# Minibinder mutations against an Actinomycetes Prevent-host-death protein

A phenylalanine on a β-strand marks this site on the Prevent-host-death protein from Actinomycetes. A proline-bearing loop follows it, and acidic side chains line the neighbouring strands and helix. All structures and changes in binding described here come from computation, not experiment.

Target sequence: MAVHYDSYTDARAHLKDLLDAAERGRVATVRRDARTTAVVDRERLRYFLTSVCHSKAEVVAEAGGWSVFIPGLPLAADGATFDEAVDEMVDALREYADDWQDHLLDAPNHANNWGLVQLIVLSDDDQLREWLIGAGR

Starting binder, 65 residues: MSAELIRLLFSIPVDMTEEEREKRIERLEKEGAAKVDPEDLRRLRRRMSPKKREAFDRIMEELYG

The two are predicted to dock like this:
Amino acid sequence: MAVHYDSYTDARAHLKDLLDAAERGRVATVRRDARTTAVVDRERLRYFLTSVCHSKAEVVAEAGGWSVFIPGLPLAADGATFDEAVDEMVDALREYADDWQDHLLDAPNHANNWGLVQLIVLSDDDQLREWLIGAGR
Amino acid sequence: MSAELIRLLFSIPVDMTEEEREKRIERLEKEGAAKVDPEDLRRLRRRMSPKKREAFDRIMEELYG
């Protein structure tokens, strides 16, 4: 089974084979003009991203509640309880990923966050909570 | 943006004495708060509880106003 397709037309004609290869853990590549695109299994990519993109979130108890910070990123949230603060940070991460895809990808101080953004997009809320608190061990 | 700067910006105490406020402003200036991208400041502000936001806005007025 080929894992590389030289054109859009070739990939389209063999879409099932392409998707089957990706599902089995291969990376299928498709060339369009001068650019090559990769198709990868969603969960395998997410898992890899968690191994290279570690949460550095700090959770701090304070008067009247809890705060969550991500050092090096302009992301913080608070809540009356620990769980509420973490849930607010999940929402903050979702908003950040949207802003990144909309315009921050072109900003020098945010451009290098592709991996974090993909991890956010590819994770459900439970997975993101686990990633934030490190309990996903 | 440093972890210290994020903490100082996000967790401005609601009830500060005049001395405490002056120290907080000095610390924010030292950590470079005036140079933070306005969009990043808005992002942090959006996630603050109402009382934190009020405290934040007062401090930002002194830093920029």

Mutations are always in the binder. Each design is made from, and compared with, the reference, meaning the best design so far.

## 1. F10->Q, S49->P, K51->A, L63->I

F10, in helix 1, rests against target F69, A76, A77 and D78. Loop residue S49 grazes target D78, while K51 and L63 in helix 4 make no lasting contact.

By the score, the design is level with the reference, which stays. Q10 keeps target F69 and A76, and P49 lies against target D78. The aromatic ring at 10 appears dispensable, unless another mutation compensates.

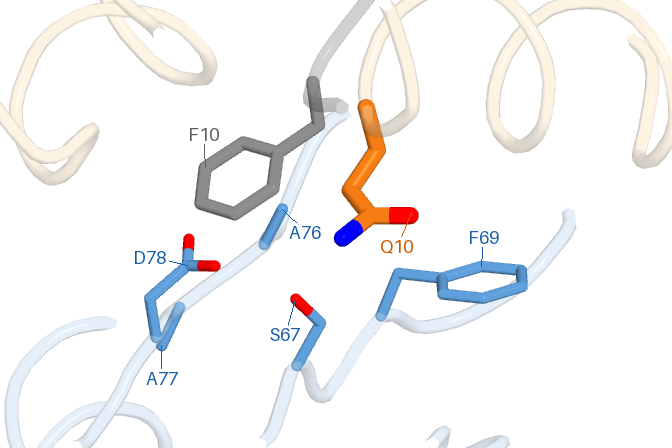
F10->Q beside target F69, A76 and D78, with the old side chain gray, the new one orange and target residues blue. These views use one predicted model apiece and draw its polar contacts as dashes; the description keeps to bonds found in a majority of the models.

## 2. A3->V, I6->V, D40->W, R43->Y

A3 and I6 in helix 1 touch target P71. In helix 3, D40 meets target P74 and hydrogen-bonds to H110, while R43 lies along target L75 and Y96 and pairs with D99.

The modelled interface deteriorates sharply, and the binder has no reliable placement. Replacing two charged contacts with bulky rings is a plausible cause, though the four mutations are not separated.

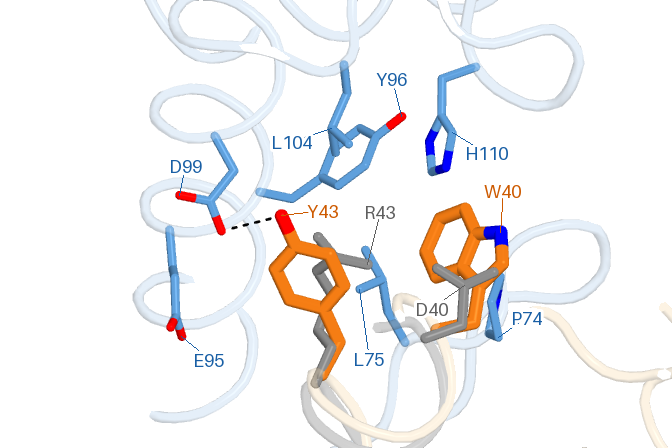
R43->Y and D40->W with target P74, Y96, D99 and H110.

## 3. E39->G, R47->Y, K52->T

E39 in helix 3 hydrogen-bonds to target H103. Loop residue R47 forms salt bridges with target E88 and E95, as K52 in helix 4 does with target E62 and D78.

This design is far inferior by the score. No dependable complex is predicted, perhaps because two positive charges facing acidic surface disappear together.

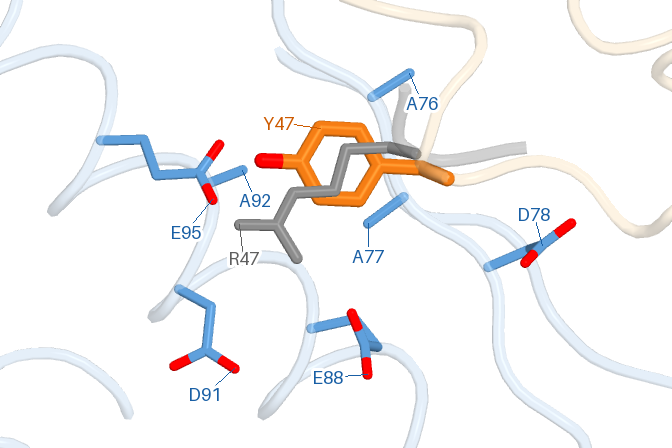
R47->Y, laid onto the reference's pose, near target E88, D91 and E95.

## 4. E39->P

Besides its hydrogen bond, E39 leans on target H103, and it sits near the like charge of target D99.

With this one mutation, the modelled interface deteriorates greatly and the binder's position becomes uncertain. Proline cannot make the side-chain hydrogen bond and may distort the beginning of helix 3, costs that would outweigh any relief of repulsion.

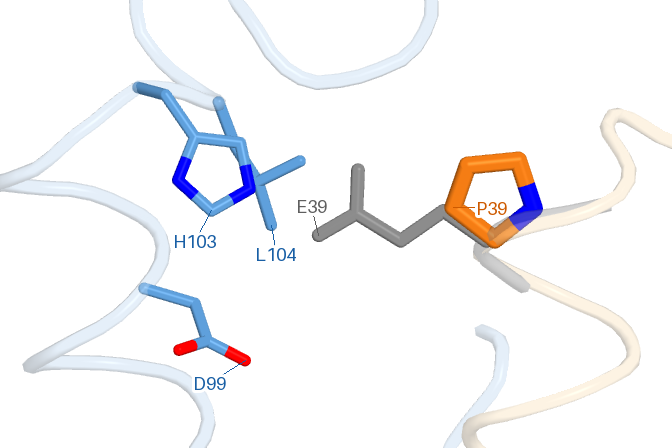
E39->P with target D99, H103 and L104.

## 5. M48->Y

M48, in the loop after helix 3, only brushes target D78.

The result is far inferior by the score, with no trustworthy binding arrangement. So slight a contact does not explain this; the rigid ring may disturb the loop that also carries binder R47.

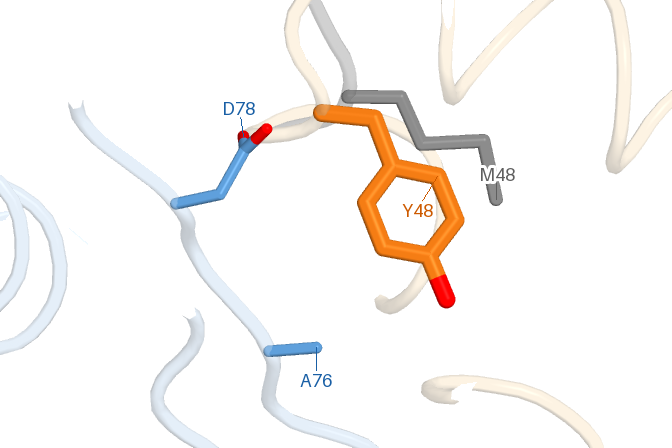
M48->Y near target A76 and D78.

## 6. I6->V

I6 sits against P71 in the target's loop, and valine shortens it by one carbon.

The modelled interface improves, and this design becomes the reference. V6 lightly touches target F69 and L73 through A76, while binder M1 loses its backbone hydrogen bond to target G72. The smaller side chain may let helix 1 settle more comfortably. This also suggests that the trouble in design 2 involves its other mutations.

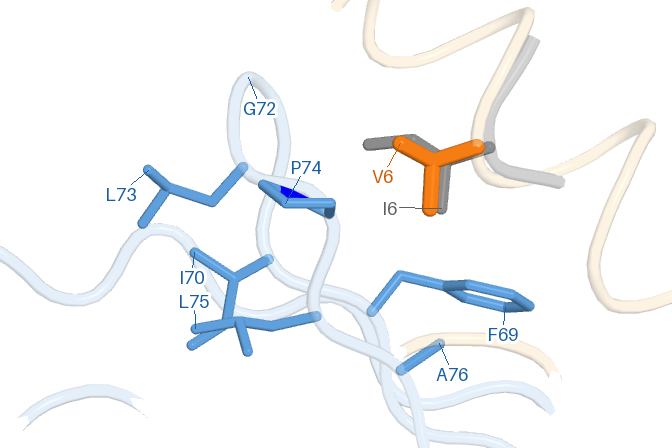
I6->V with target F69, L73, P74 and A76.

## 7. M1->V, R7->K, F10->Y, E39->R

The terminal M1 touches target P74, and R7 in helix 1 pairs with target E58 and leans on F69. F10 also covers target F69, and E39 bonds to target H103.

By the score the design is far inferior, and its contacts cannot be assigned with confidence. Lysine's shorter reach or the charge reversal at 39 could contribute, but neither is isolated.

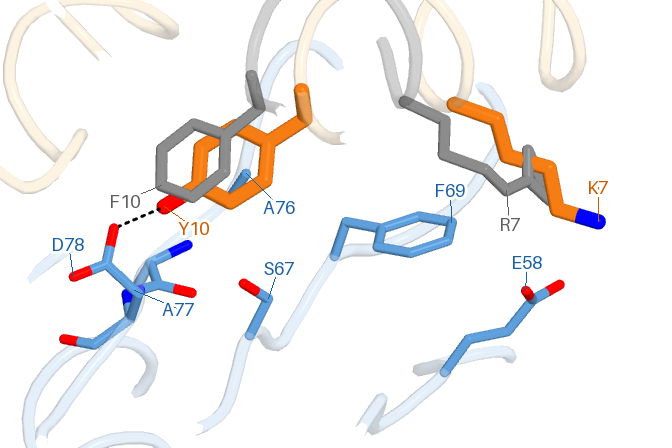
F10->Y and R7->K with target E58, F69 and D78.

## 8. R43->Y

R43 lays its chain on target L75 and Y96 and offers its charge to target D99.

The modelled interface deteriorates. Y43 touches target P74, Y96 and D99, hydrogen-bonding to D99 and the Y96 backbone, and binder R46 picks up a salt bridge to target D99. These contacts apparently fail to replace a positive charge at 43.

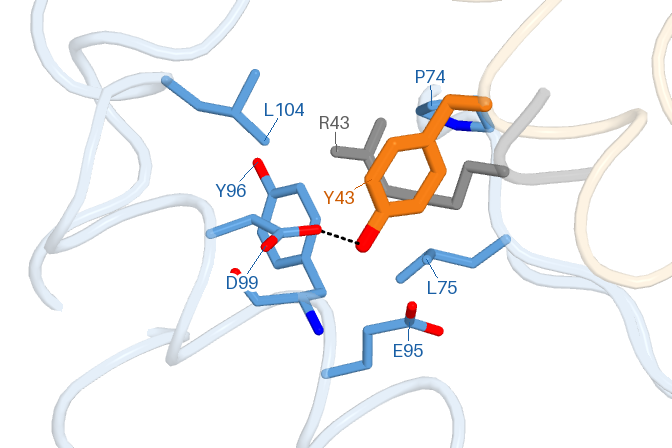
R43->Y among target P74, Y96 and D99.

## 9. M1->F, V6->E, E39->Q, D40->G

M1 and V6 lie by the target loop around P74. E39 and D40 hydrogen-bond to target H103 and H110, respectively.

This combination is far inferior by the score and yields no settled placement. A carboxylate beside a nonpolar loop is one possible cause, and a flexible glycine in helix 3 is another.

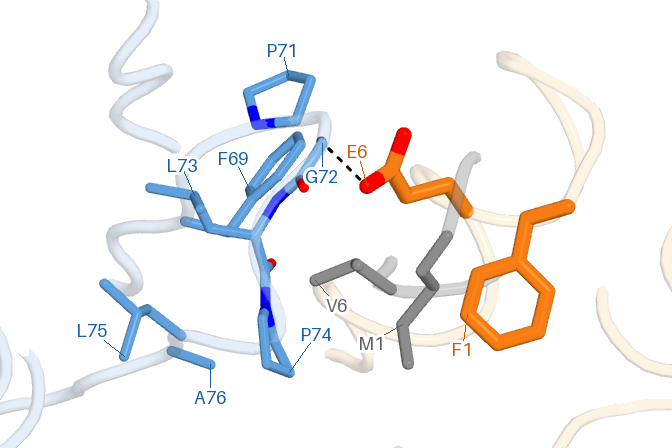
V6->E and M1->F with target F69, P71 and P74.

## 10. F10->R, S11->L, S49->R

F10 covers target F69 and A76 through D78. Loop residue S11 skims target E62, S67 and F69, and S49 hydrogen-bonds to target D78 in the current reference.

The design is superior by the score, so all three mutations are carried forward. R10 still lies on target F69, A76 and A77, adding a hydrogen bond to the A77 backbone and a salt bridge to D78. L11 covers target V60 and F69. R49 pairs with target E62, bonds to the backbone of target A63 and keeps its own backbone bond to target D78.

Binder V6 also sits more firmly, though binder R43 and L44 lose target L75. The gain probably reflects better charge matching and nonpolar coverage, and cannot be assigned to one mutation.

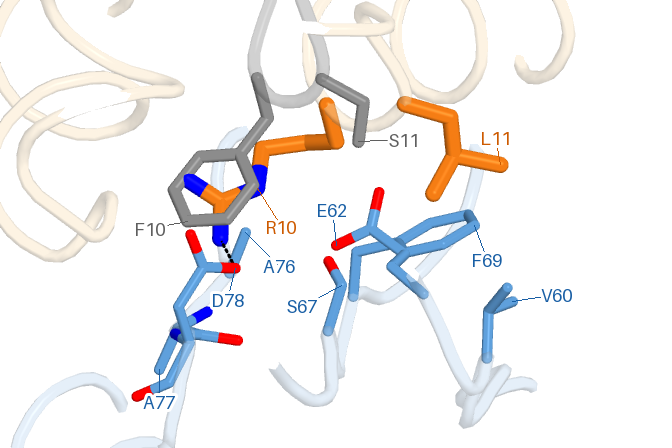
F10->R and S11->L with target V60, F69, A77 and D78.

## 11. S2->L, R46->K, R49->S, K52->A

S2, near the terminus, grazes target G72, and R46 in helix 3 pairs with target E95. R49 and K52 both engage target E62 and D78.

The modelled interface deteriorates severely, leaving no credible docking. Earlier references accommodate serine at 49, so the likelier problem is losing K52 or both charges together, though the other mutations may contribute.

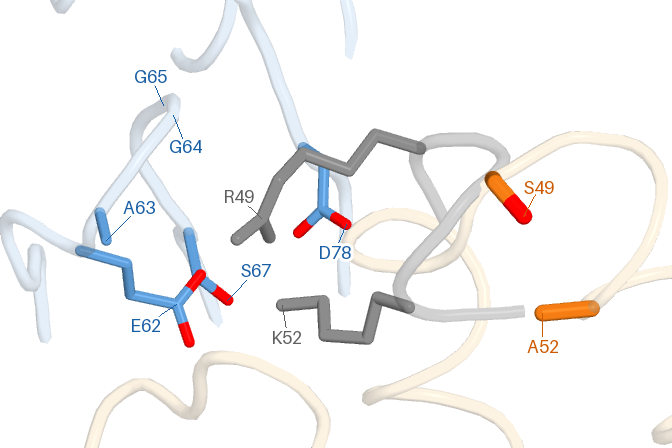
R49->S and K52->A, laid onto the reference's pose, near target E62, S67 and D78.

## 12. F56->Y

F56 in helix 4 has no persistent contact with the target.

The modelled interface is essentially unchanged, and the reference stays. Y56 makes no lasting contact either, so its added hydroxyl seems to matter little.

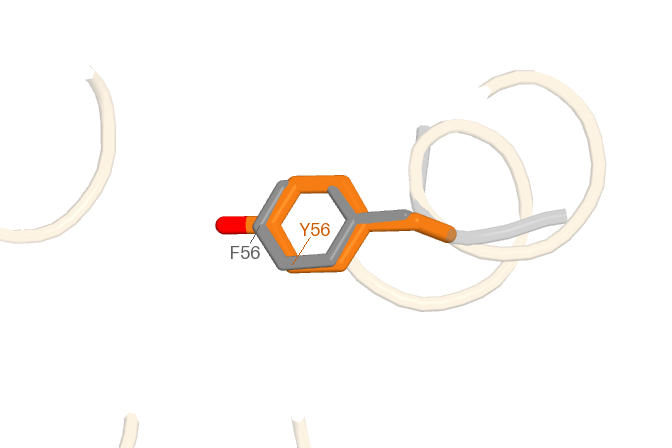
F56->Y, with no target residue near enough to draw.

## 13. L11->K, D40->T, M48->W, R49->A

L11 covers target V60 and F69, and D40 bonds to target H110. M48 brushes target D78, while R49 pairs with target E62.

The design proves far inferior by the score, and its placement is unresolved. Charge on a nonpolar patch and a lost salt bridge could both hurt, as could a ring at 48, echoing design 5.

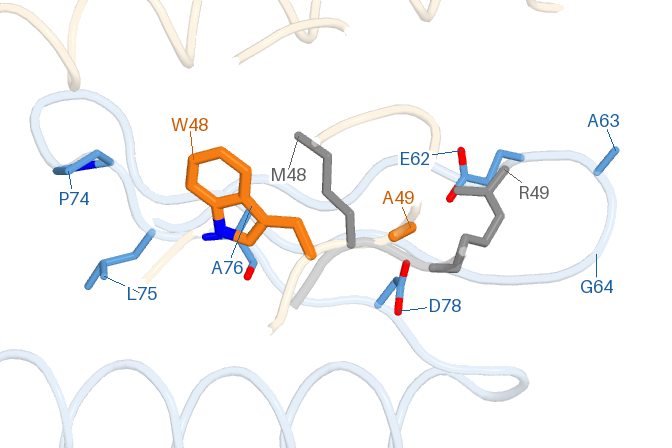
R49->A and M48->W with target E62, G64 and D78.

## 14. E22->R, R24->L, E29->K, A33->V

E22, R24 and E29 lie in helix 2, and A33 in the following loop. None is in steady contact with the target.

The modelled interface improves, and all four mutations enter the reference. The new residues also lack steady target contacts, so contacts do not explain the gain. A more positive net charge may suit the acidic site, or the binder's fold may be better supported.

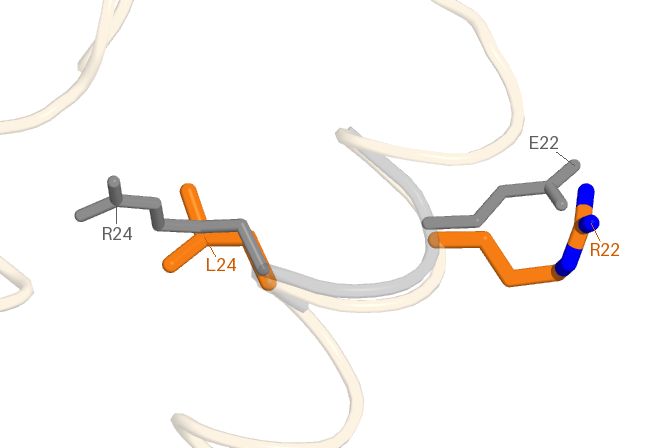
E22->R and R24->L, with no target residue within drawing range.

## 15. R7->L, D40->F, K52->Y

R7 pairs with target E58, and D40 bonds to target H110. K52 bridges target E62 and D78 and hydrogen-bonds to S67.

By the score this design is greatly inferior, with no convincing bound structure. The replacements cannot form salt bridges, and phenylalanine cannot keep the hydrogen bond, which together may account for the loss.

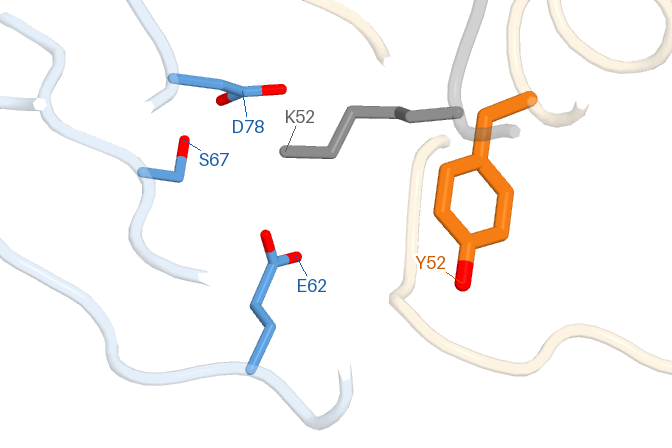
K52->Y, laid onto the reference's pose, beside target E62, S67 and D78.

## 16. R10->I, R47->K, K52->Y

R10 and K52 both pair with target D78. R47 lies along target A77, D91 and A92 while bridging E88 and E95.

The modelled interface deteriorates steeply, and no firm placement emerges. Target D78 loses two charged partners, and lysine may span two glutamates less well than arginine does; their separate effects are unknown.

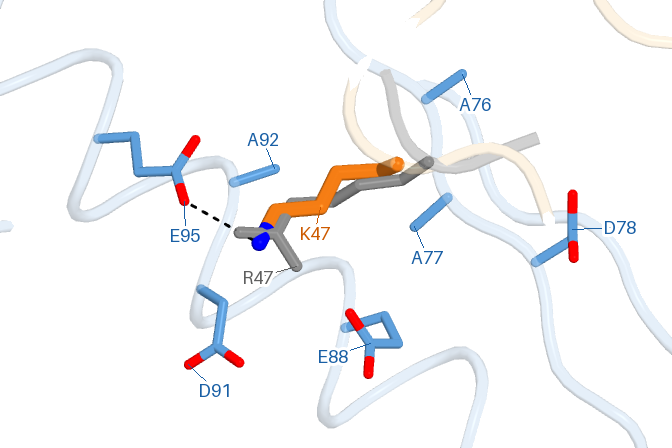
R47->K with target E88, D91, A92 and E95.

## What the predictions favor

Design 14 is the overall best, far superior to the start by the score and with a confidently predicted interface. It carries I6->V, F10->R, S11->L, E22->R, R24->L, E29->K, A33->V and S49->R.

Final sequence: MSAELVRLLRLIPVDMTEEERRKLIERLKKEGVAKVDPEDLRRLRRRMRPKKREAFDRIMEELYG

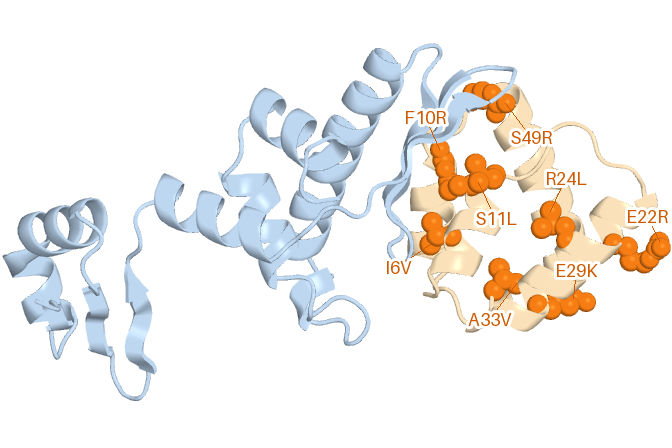
The whole final complex, with the target pale blue, the binder pale orange and side chains that differ from the start as orange spheres.

The predictions favor a modest nonpolar patch surrounded by positive charge. Binder A3, V6, L11 and L44 cover target V60, F69, P71 and P74, with valine preferred over isoleucine at 6. Long basic side chains meet the target's acids: R7 reaches target E58, R10 target D78, R43 target D99, R46 target E95, R47 target E88 and E95, and both R49 and K52 target E62. Among these, only R43 is changed in isolation. Binder E39 and D40 supply hydrogen bonds to target H103 and H110, and extra positive charge away from the interface may help.

The predictions disfavor proline at 39 and tyrosine at 43 or 48, each tested alone. With less certainty about the individual causes, they also disfavor combinations that strip the basic contacts, replace D40, or put charge at 6 or 11.